The target is DUF2007 domain-containing protein, from Gammaproteobacteria bacterium (the sequence may be one domain of it).

Target sequence: MFSRIAYSTDIAEFVLMTALLRDHGIEVLDMMRAGHVSIAGVDHGFYVQVPESQMIKARRWLTDSEFSHCVITEKTG

Starting binder, an 89-residue minibinder and the first reference: MSLRERFEAARRYFEENGFSIERFIRLLRIYIRIRRRNGLNPESIENIKNSLRESLAFMFDEVGMDDEEIDEFLDLLISEVLEEEDEEQ

Structure prediction before any mutation:
């Protein structure tokens, strides 16, 4: 199951975040495989999605990068 | 067609479809810096190209670029990043 770990309204940030995560062996949901084209029909941005089993590692890599402002911190009560 | 002319043609095509190559180049420099700072793949231009190819596949497919065109485009893109480092000292 894939979970959203980051968000950006900038497709360039999205592309480079996914590249960074793939460099560290993180599986990232392909936009083409997700059944939509981000250039057309996105509501207002792009979500980086990874398997739940890799969420913690993926968030850590992005938080340790210049893309830390894109990371979604979910709070569960 | 020269490598530079091919790069310019692809640049125009991407920008007409809402993708800013100039911003991407600036962010690509940051991405390369992160890779070097993390120390995972200190010599990895080919790995950078492979990662970018995967992440940009949706655009290359929409534009209709073949594998050779994609490879040349990625080479030129990375060259632009390296050339701009000399200007930002």
């Amino acid at each position: 199951m894939f979970s959203r770990i980051a968000y950006s309204t900038d497709i360039a940030e999205f592309v480079l975040m996914t590249a960074l995560l793939r460099d560290h062996g993180i599986e990232v949901l392909d936009m083409m495989r997700a059944g939509h084209v981000s250039i057309a029909g996105v509501d207002h941005g792009f979500y980086v999605q990874v398997p739940e089993s890799q969420m913690i590692k993926a968030r850590r890599w992005l938080t340790d990068s210049e893309f830390s402002h894109c990371v979604i911190t979910e709070k569960t009560g | 067609m020269s490598l530079r002319e091919r790069f310019e043609a692809a640049r125009r095509y991407f920008e007409e479809n809402g993708f800013s190559i100039e911003r991407f180049i600036r962010l690509l420099r940051i991405y390369i810096r992160i890779r070097r700072r993390n120390g995972l793949n200190p010599e990895s231009i080919e790995n950078i190209k492979n990662s970018l190819r995967e992440s940009l596949a949706f655009m290359f497919d929409e534009v209709g670029m073949d594998d050779e065109e994609i490879d040349e485009f990625l080479d030129l893109l990375i060259s632009e990043v390296l050339e701009e480092e000399d200007e930002e000292q």

Every structure here, and every claim about stronger or weaker binding, is the output of a prediction model; none of it has been tested in a laboratory.

Q: I only have budget for variants that improve binding. Does L28R + Y31N + E54I + D61A qualify?

A: It doesn't; predicted binding goes down, and the reference stays as it was. In the reference, the binder's Tyr31, on helix 2, lies against the target's Leu16, Ala19 and Leu20 and hydrogen-bonds to Asp23. Asn31 loses all of that and reaches Glu66 instead. On helix 3, Glu54 gives up its salt bridge to the target's Arg22, and Ile54 rests against Asp30. Position 28 makes only slight contact with Leu16 either way, and position 61 has no steady contact. A small polar side chain at 31 and an uncharged one at 54 probably both replace less than they remove, though the four changes can't be separated.

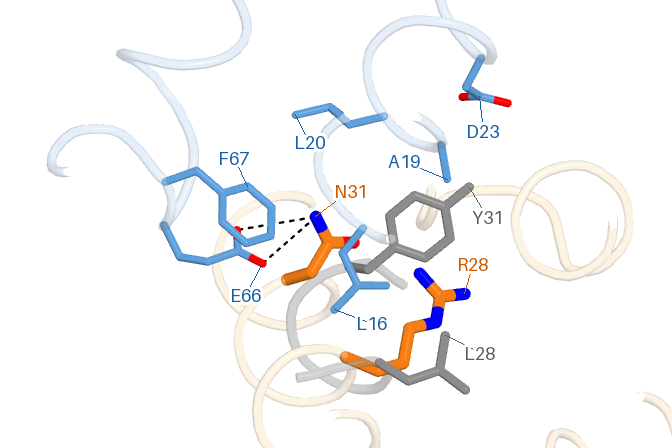
Close-up of Y31N and L28R, with the old side chains in gray, the new ones in orange and the target's residues, including Leu16, Leu20, Asp23 and Glu66, in blue. In every panel, a dashed line is a polar contact in that particular model; the text goes by what most predictions agree on, which may be fewer bonds.

Q: If Y31H + L40Y were made, would you call the result a stronger or weaker binder?

A: Neither; it is predicted to be comparable to before, so the reference is kept. His31 still touches the target's Leu20 but loses Leu16, Ala19 and the hydrogen bond to Asp23. In the loop after helix 2, Leu40 had touched the target's His24, and Tyr40 has no steady contact. On contacts alone this looks like a loss, so they don't explain the level result.

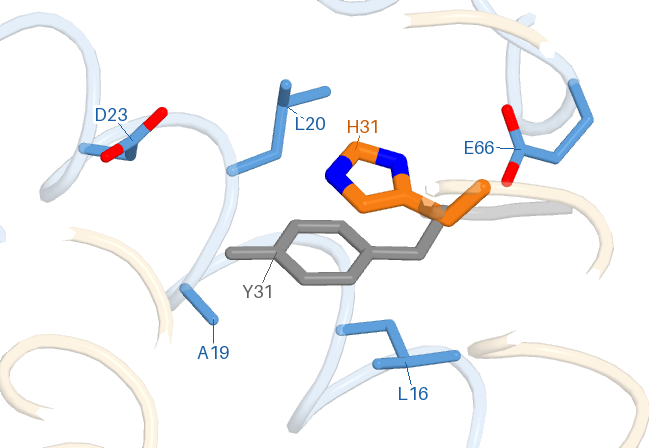
Close-up of Y31H, with the target's Leu16, Ala19, Leu20, Asp23 and Glu66.

Q: How does the F24M + E54D variant stack up against the running best on binding?

A: Behind it, by prediction, so neither change is kept. Phe24, on helix 2, sits against the target's Ala12, Val15 and Leu16; Met24 keeps only Ala12. Asp54 still forms the salt bridge to Arg22, but its negative charge lies close to the target's Asp30. The lost greasy contact at 24 is a likely contributor, while the shorter acid at 54 may matter too.

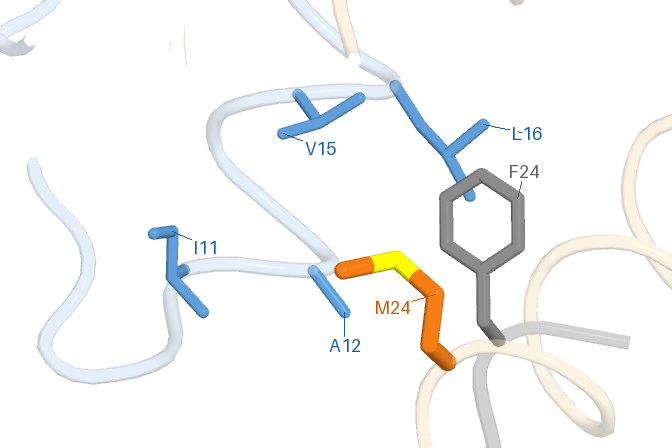
Close-up of F24M, with the target's Ile11, Ala12, Val15 and Leu16.

Q: Would the R12E + E15D + Y31F + R35K variant be preferred over the running best for engaging the target?

A: No, the reference is predicted to bind better, and it stays. Positions 12 and 15, on helix 1, have no steady target contact in the reference. On helix 2, Tyr31 and Arg35 both engage the target's Asp23, the first by a hydrogen bond and the second by a salt bridge. Phe31 has no hydroxyl, so it cannot make that hydrogen bond, which may be part of the cost. The model doesn't settle on a reliable placement for this variant, so its new contacts can't be read.

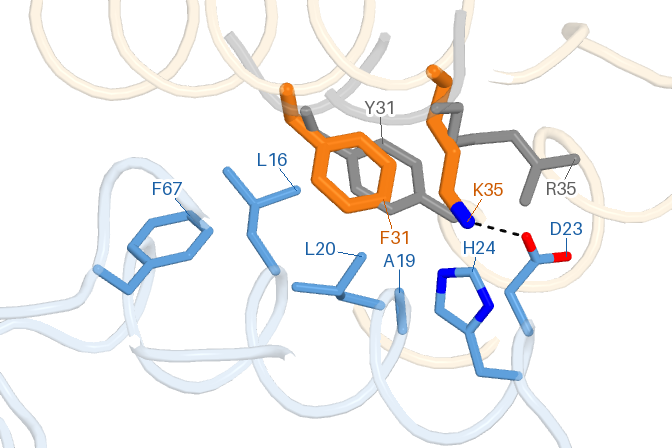
Close-up of Y31F and R35K, with the target's Leu16, Ala19, Leu20, Asp23, His24 and Phe67.

Q: If we make S51K + F58M, do we lose affinity?

A: Yes, predicted affinity falls a long way, and both changes are dropped. Both positions are on helix 3. Ser51 is a small residue touching the target's Ala19 and hydrogen-bonding to Asp23; Phe58 sits against Ile11, Val15, Met31 and Met32. Lysine is much bulkier than serine, so crowding at 51 is one possible reason. With no trustworthy pose for the variant, the loss can't be assigned to either change.

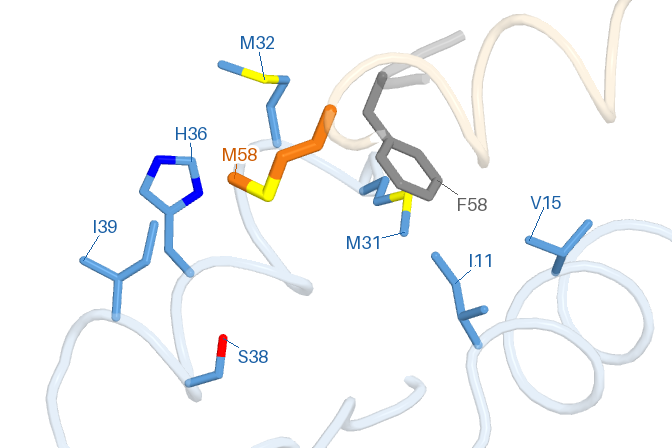
Close-up of F58M, with target residues including Ile11, Val15, Met31 and Met32.

Q: I only have budget for variants that improve binding. Does F19H + F24Y qualify?

A: It doesn't; predicted binding drops sharply, and the reference stands. Phe19, in the loop before helix 2, covers the target's Ile11 and Ala12, while Phe24 covers Ala12, Val15 and Leu16. Both changes put polar groups on side chains that face a greasy patch, which probably suits it poorly. The variant's own pose is too uncertain to show what replaces those contacts.

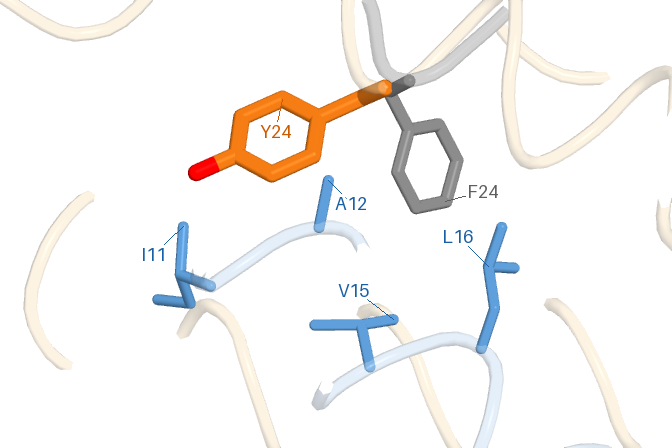
Close-up of F24Y, with the target's Ile11, Ala12, Val15 and Leu16.

Q: If R23K + I34V + L40R + E62D were made, would you call the result a stronger or weaker binder?

A: Weaker, by prediction, so the reference is unchanged. Lys23, on helix 2, keeps Arg23's salt bridges to the target's Asp10 and Glu13. Further along that helix, Ile34 touches Leu20 and Ser65, but the smaller Val34 has no steady contact. Arg40 loses the touch on His24, and position 62, on helix 3, matters little to the contacts before or after. The missing contact at 34 is a plausible part of the loss, but four changes came together.

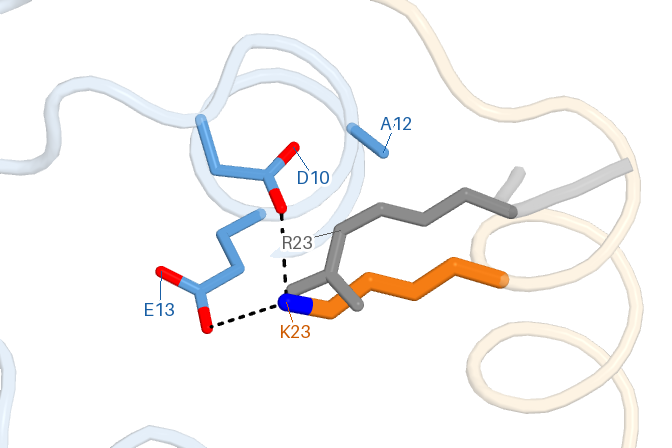
Close-up of R23K, with the target's Asp10, Ala12 and Glu13.

Q: How does the F19L + S55L variant stack up against the running best on binding?

A: Far behind it in the predictions, so both changes are discarded. Phe19 touches Ile11 and Ala12. Ser55, on helix 3, hydrogen-bonds to the target's Thr18 and to the backbone of Val15 and Ala19. Leucine cannot make those side-chain hydrogen bonds and is larger, which likely hurts at 55. The new pose is not dependable, and the share owed to F19L is unknown.

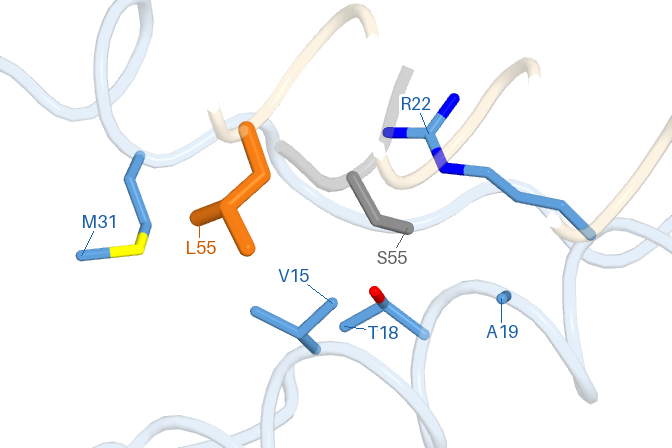
Close-up of S55L, the variant laid onto the earlier design's pose, with the target's Val15, Thr18, Ala19, Arg22 and Met31.

Q: Would the R33K + R35K + I48V + F58K variant be preferred over the running best for engaging the target?

A: Yes, it is predicted to bind better, and all four changes enter the reference. Lys35 keeps the salt bridge to the target's Asp23. Val48, on helix 3, now touches Leu16 and Ala19, where Ile48 had no steady contact. Lys58 gives up Phe58's greasy contacts and gains none, and position 33, on helix 2, touches nothing steadily in either version. The binder also shifts, with Tyr31 adding a hydrogen bond to the backbone of Leu20. The new contacts at 48 may help, but no single change can be credited.

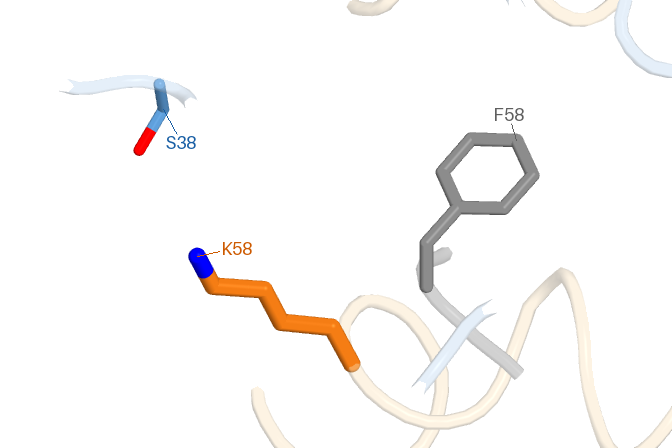
Close-up of F58K, the old binder laid onto the new pose, with the target's Ser38.

Q: If we make I30N + E43Q, do we lose affinity?

A: Yes, predicted affinity falls, so the reference keeps Ile30 and Glu43. Asn30, on helix 2, gains a hydrogen bond to the target's Glu66, which Ile30 only grazed. Gln43, at the start of helix 3, loses a slight touch on Asp23. Meanwhile the pose moves, and Tyr31 loses its hydrogen bond to the backbone of Leu20 and its contact with Phe67. The new bond at 30 probably doesn't repay those losses.

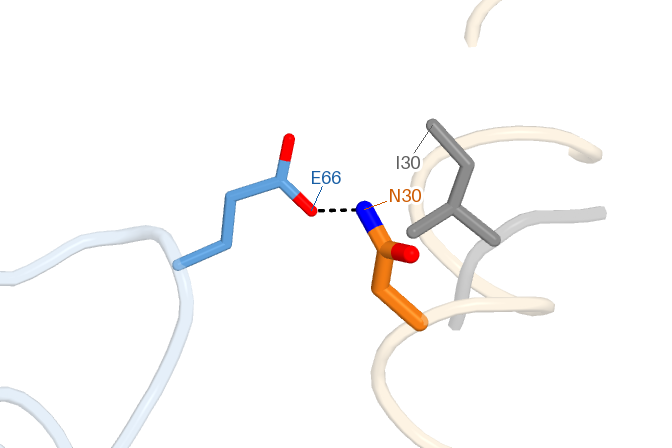
Close-up of I30N, with the target's Glu66.

Q: I only have budget for variants that improve binding. Does F24L + L27Q qualify?

A: It doesn't; predicted binding goes down heavily, and neither change is retained. Leu24 holds on to the target's Ala12 but loses Val15 and Leu16. One turn along helix 2, Gln27 still touches Ala12, as Leu27 did, but places a polar side chain there. Less greasy surface across the two positions is the likely problem, though their shares are unresolved.

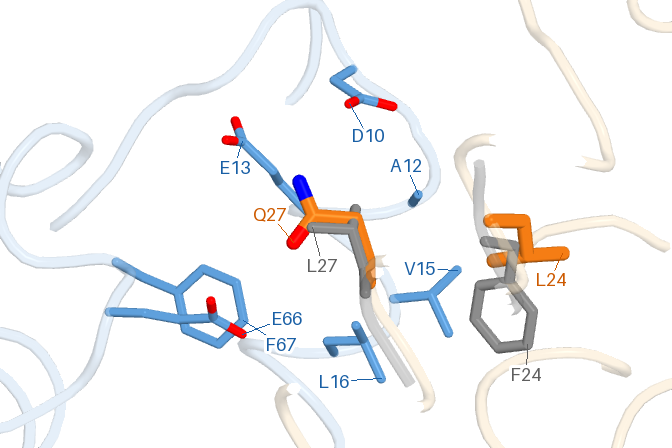
Close-up of L27Q and F24L, with target residues including Ala12, Val15 and Leu16.

Q: If N47Q + E54P were made, would you call the result a stronger or weaker binder?

A: Weaker, and by a large predicted margin, so the reference holds. Asn47, on helix 3, touches the target's Ala19 and hydrogen-bonds to Asp23; the longer Gln47 has no steady contact. Pro54 still touches Arg22 but has no charge for the salt bridge that Glu54 makes. Proline also tends to disrupt helices, so it is a likely culprit, without ruling out Gln47.

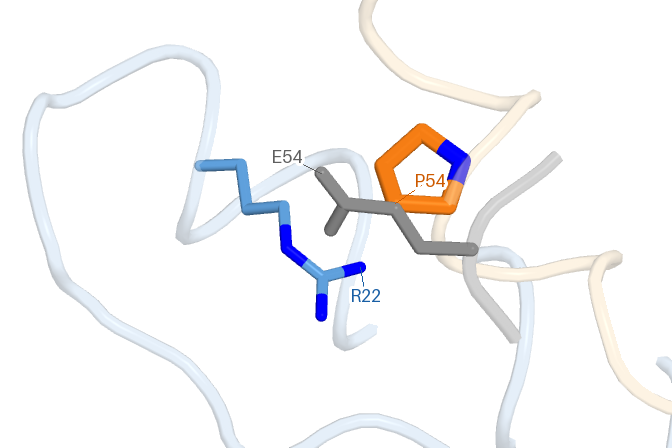
Close-up of E54P, the old binder laid onto the new pose, with the target's Arg22.

Q: How does the N47M + L52H variant stack up against the running best on binding?

A: Far behind it, as modelled, and the reference is kept. Met47 cannot make Asn47's side-chain hydrogen bond to Asp23. Leu52, on the same helix, sits against the target's Val15, where histidine is a more polar and probably poorer match. The variant has no reliable pose, so the two effects can't be told apart.

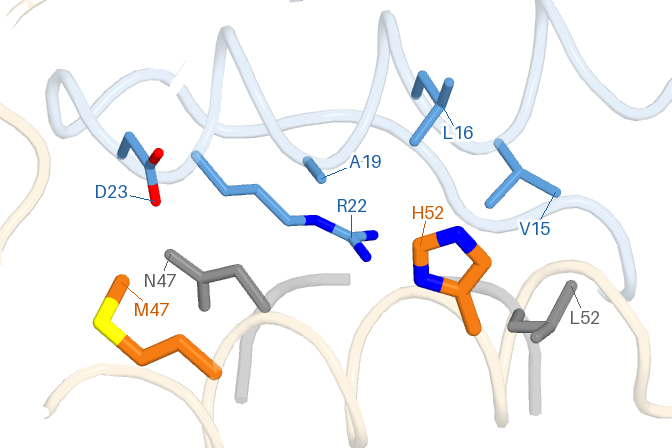
Close-up of N47M and L52H, the variant laid onto the earlier design's pose, with target residues including Val15, Ala19 and Asp23.

Q: Would the R23A + L28N variant be preferred over the running best for engaging the target?

A: No, the reference is predicted to bind much better, and it remains. Arg23 forms salt bridges to the target's Asp10 and Glu13, and alanine has no charge with which to form them. Leu28 makes only slight contact with Leu16. Losing the charge at 23 is the likelier cause, although the variant's placement is uncertain and L28N was never tried alone.

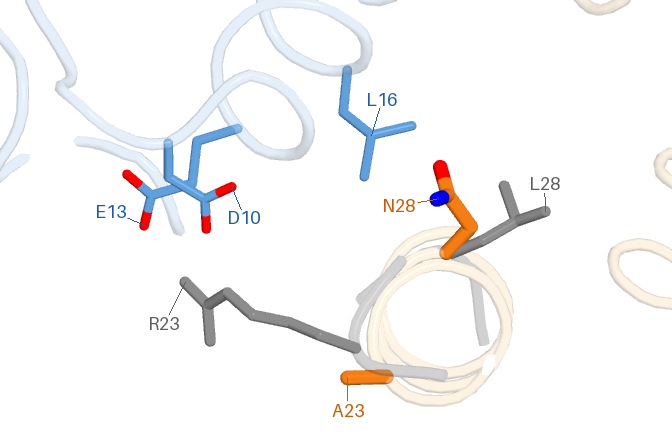
Close-up of R23A and L28N, the variant laid onto the earlier design's pose, with the target's Asp10, Glu13 and Leu16.

Q: If we make E15N + I25K, do we lose affinity?

A: No, we gain it, according to the prediction, and both changes join the reference. Position 15 is on helix 1 and position 25 on helix 2, and neither touches the target steadily before or after. The contacts therefore don't explain the gain.

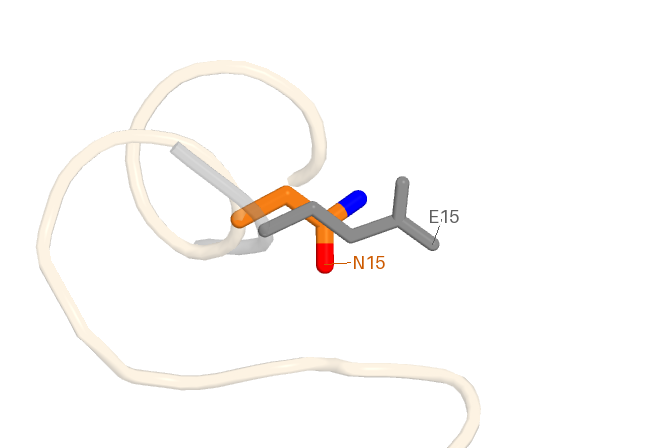
Close-up of E15N, with no target residue close enough to be drawn.

Q: I only have budget for variants that improve binding. Does S44I + V63L qualify?

A: It doesn't; predicted binding falls steeply, and the reference is unchanged. Ser44, on helix 3, hydrogen-bonds to the target's Asp23, while Ile44 only grazes it. Tyr31 loses its own hydrogen bond to Asp23 as well. Position 63, further down helix 3, has no steady contact in either version. A greasy side chain beside an acid is a probable reason, though V63L can't be excluded.

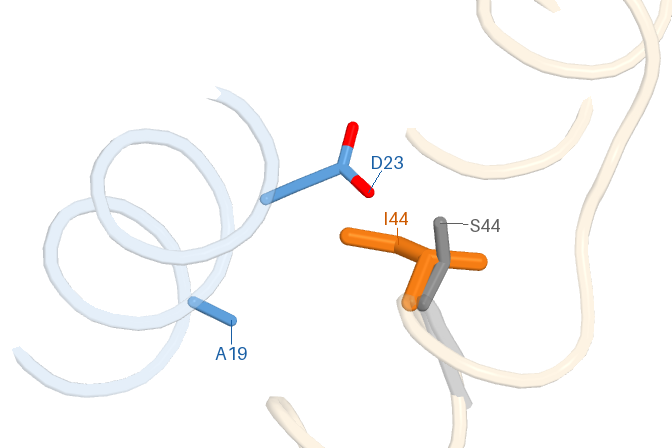
Close-up of S44I, with the target's Ala19 and Asp23.

Q: If I34R + D86A were made, would you call the result a stronger or weaker binder?

A: Stronger, by prediction, and both changes are adopted. Ile34 touches only the target's Glu66 in the reference. Arg34 adds a salt bridge to that residue and also reaches Leu20 and Ser65. Position 86, on helix 4, has no steady contact before or after. The new opposite-charge pairing is the likely source of the gain, but D86A came with it.

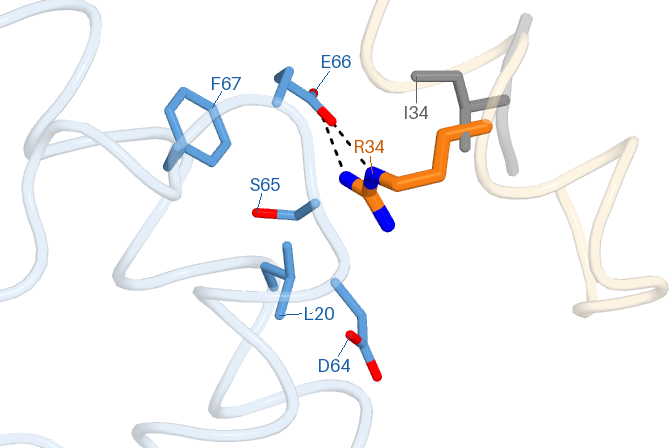
Close-up of I34R, with the target's Leu20, Asp64, Ser65, Glu66 and Phe67.

This last variant is the best design overall, predicted to bind far better than the start. It carries R33K, R35K, I48V, F58K, E15N, I25K, I34R and D86A.

Final binder: MSLRERFEAARRYFNENGFSIERFKRLLRIYIKRKRRNGLNPESIENVKNSLRESLAKMFDEVGMDDEEIDEFLDLLISEVLEEEAEEQ

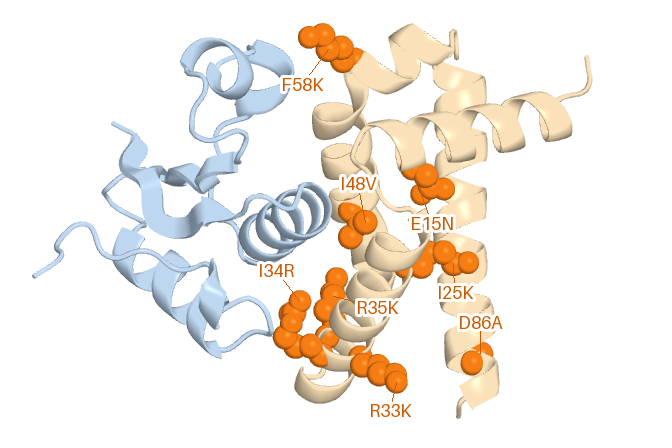
The whole final complex, with the target in pale blue, the binder in pale orange and the side chains that differ from the start as orange spheres.

What does this target want from a binder? The predictions favor a greasy center ringed by matched charges. Phe19, Phe24, Leu27 and Leu52 cover the target's Ile11, Ala12, Val15 and Leu16. Every replacement tried at these four positions came in a weaker variant, always alongside another change, so keeping them is the safer choice.

Around that center, the target's acids call for basic partners: position 23 for Asp10 and Glu13, 35 for Asp23, and 34 for Glu66. Arginine is the safe choice at 23, since lysine kept the contacts but appeared in a weaker variant. Lysine at 35 appeared in both a weaker and a stronger variant, so it is tolerated rather than proven. In the other direction, Glu54 answers the target's Arg22, and isoleucine, aspartate and proline there all came with losses.

Asp23 also wants polar company. Ser44 and Asn47 supply it, and no substitute tried at either held up. Tyr31 combines greasy contact with hydrogen bonding; asparagine and phenylalanine came in weaker variants, while histidine came in one that stayed level. Ser51 and Ser55 are best left small and polar.

What to avoid, then, is polar groups in the greasy center, greasy ones beside Asp23, and bulk at 51 or 55. Position 58 is a caution against counting contacts: lysine there touches nothing, yet it belongs to a stronger variant. The gain from E15N + I25K, away from the interface, remains unexplained.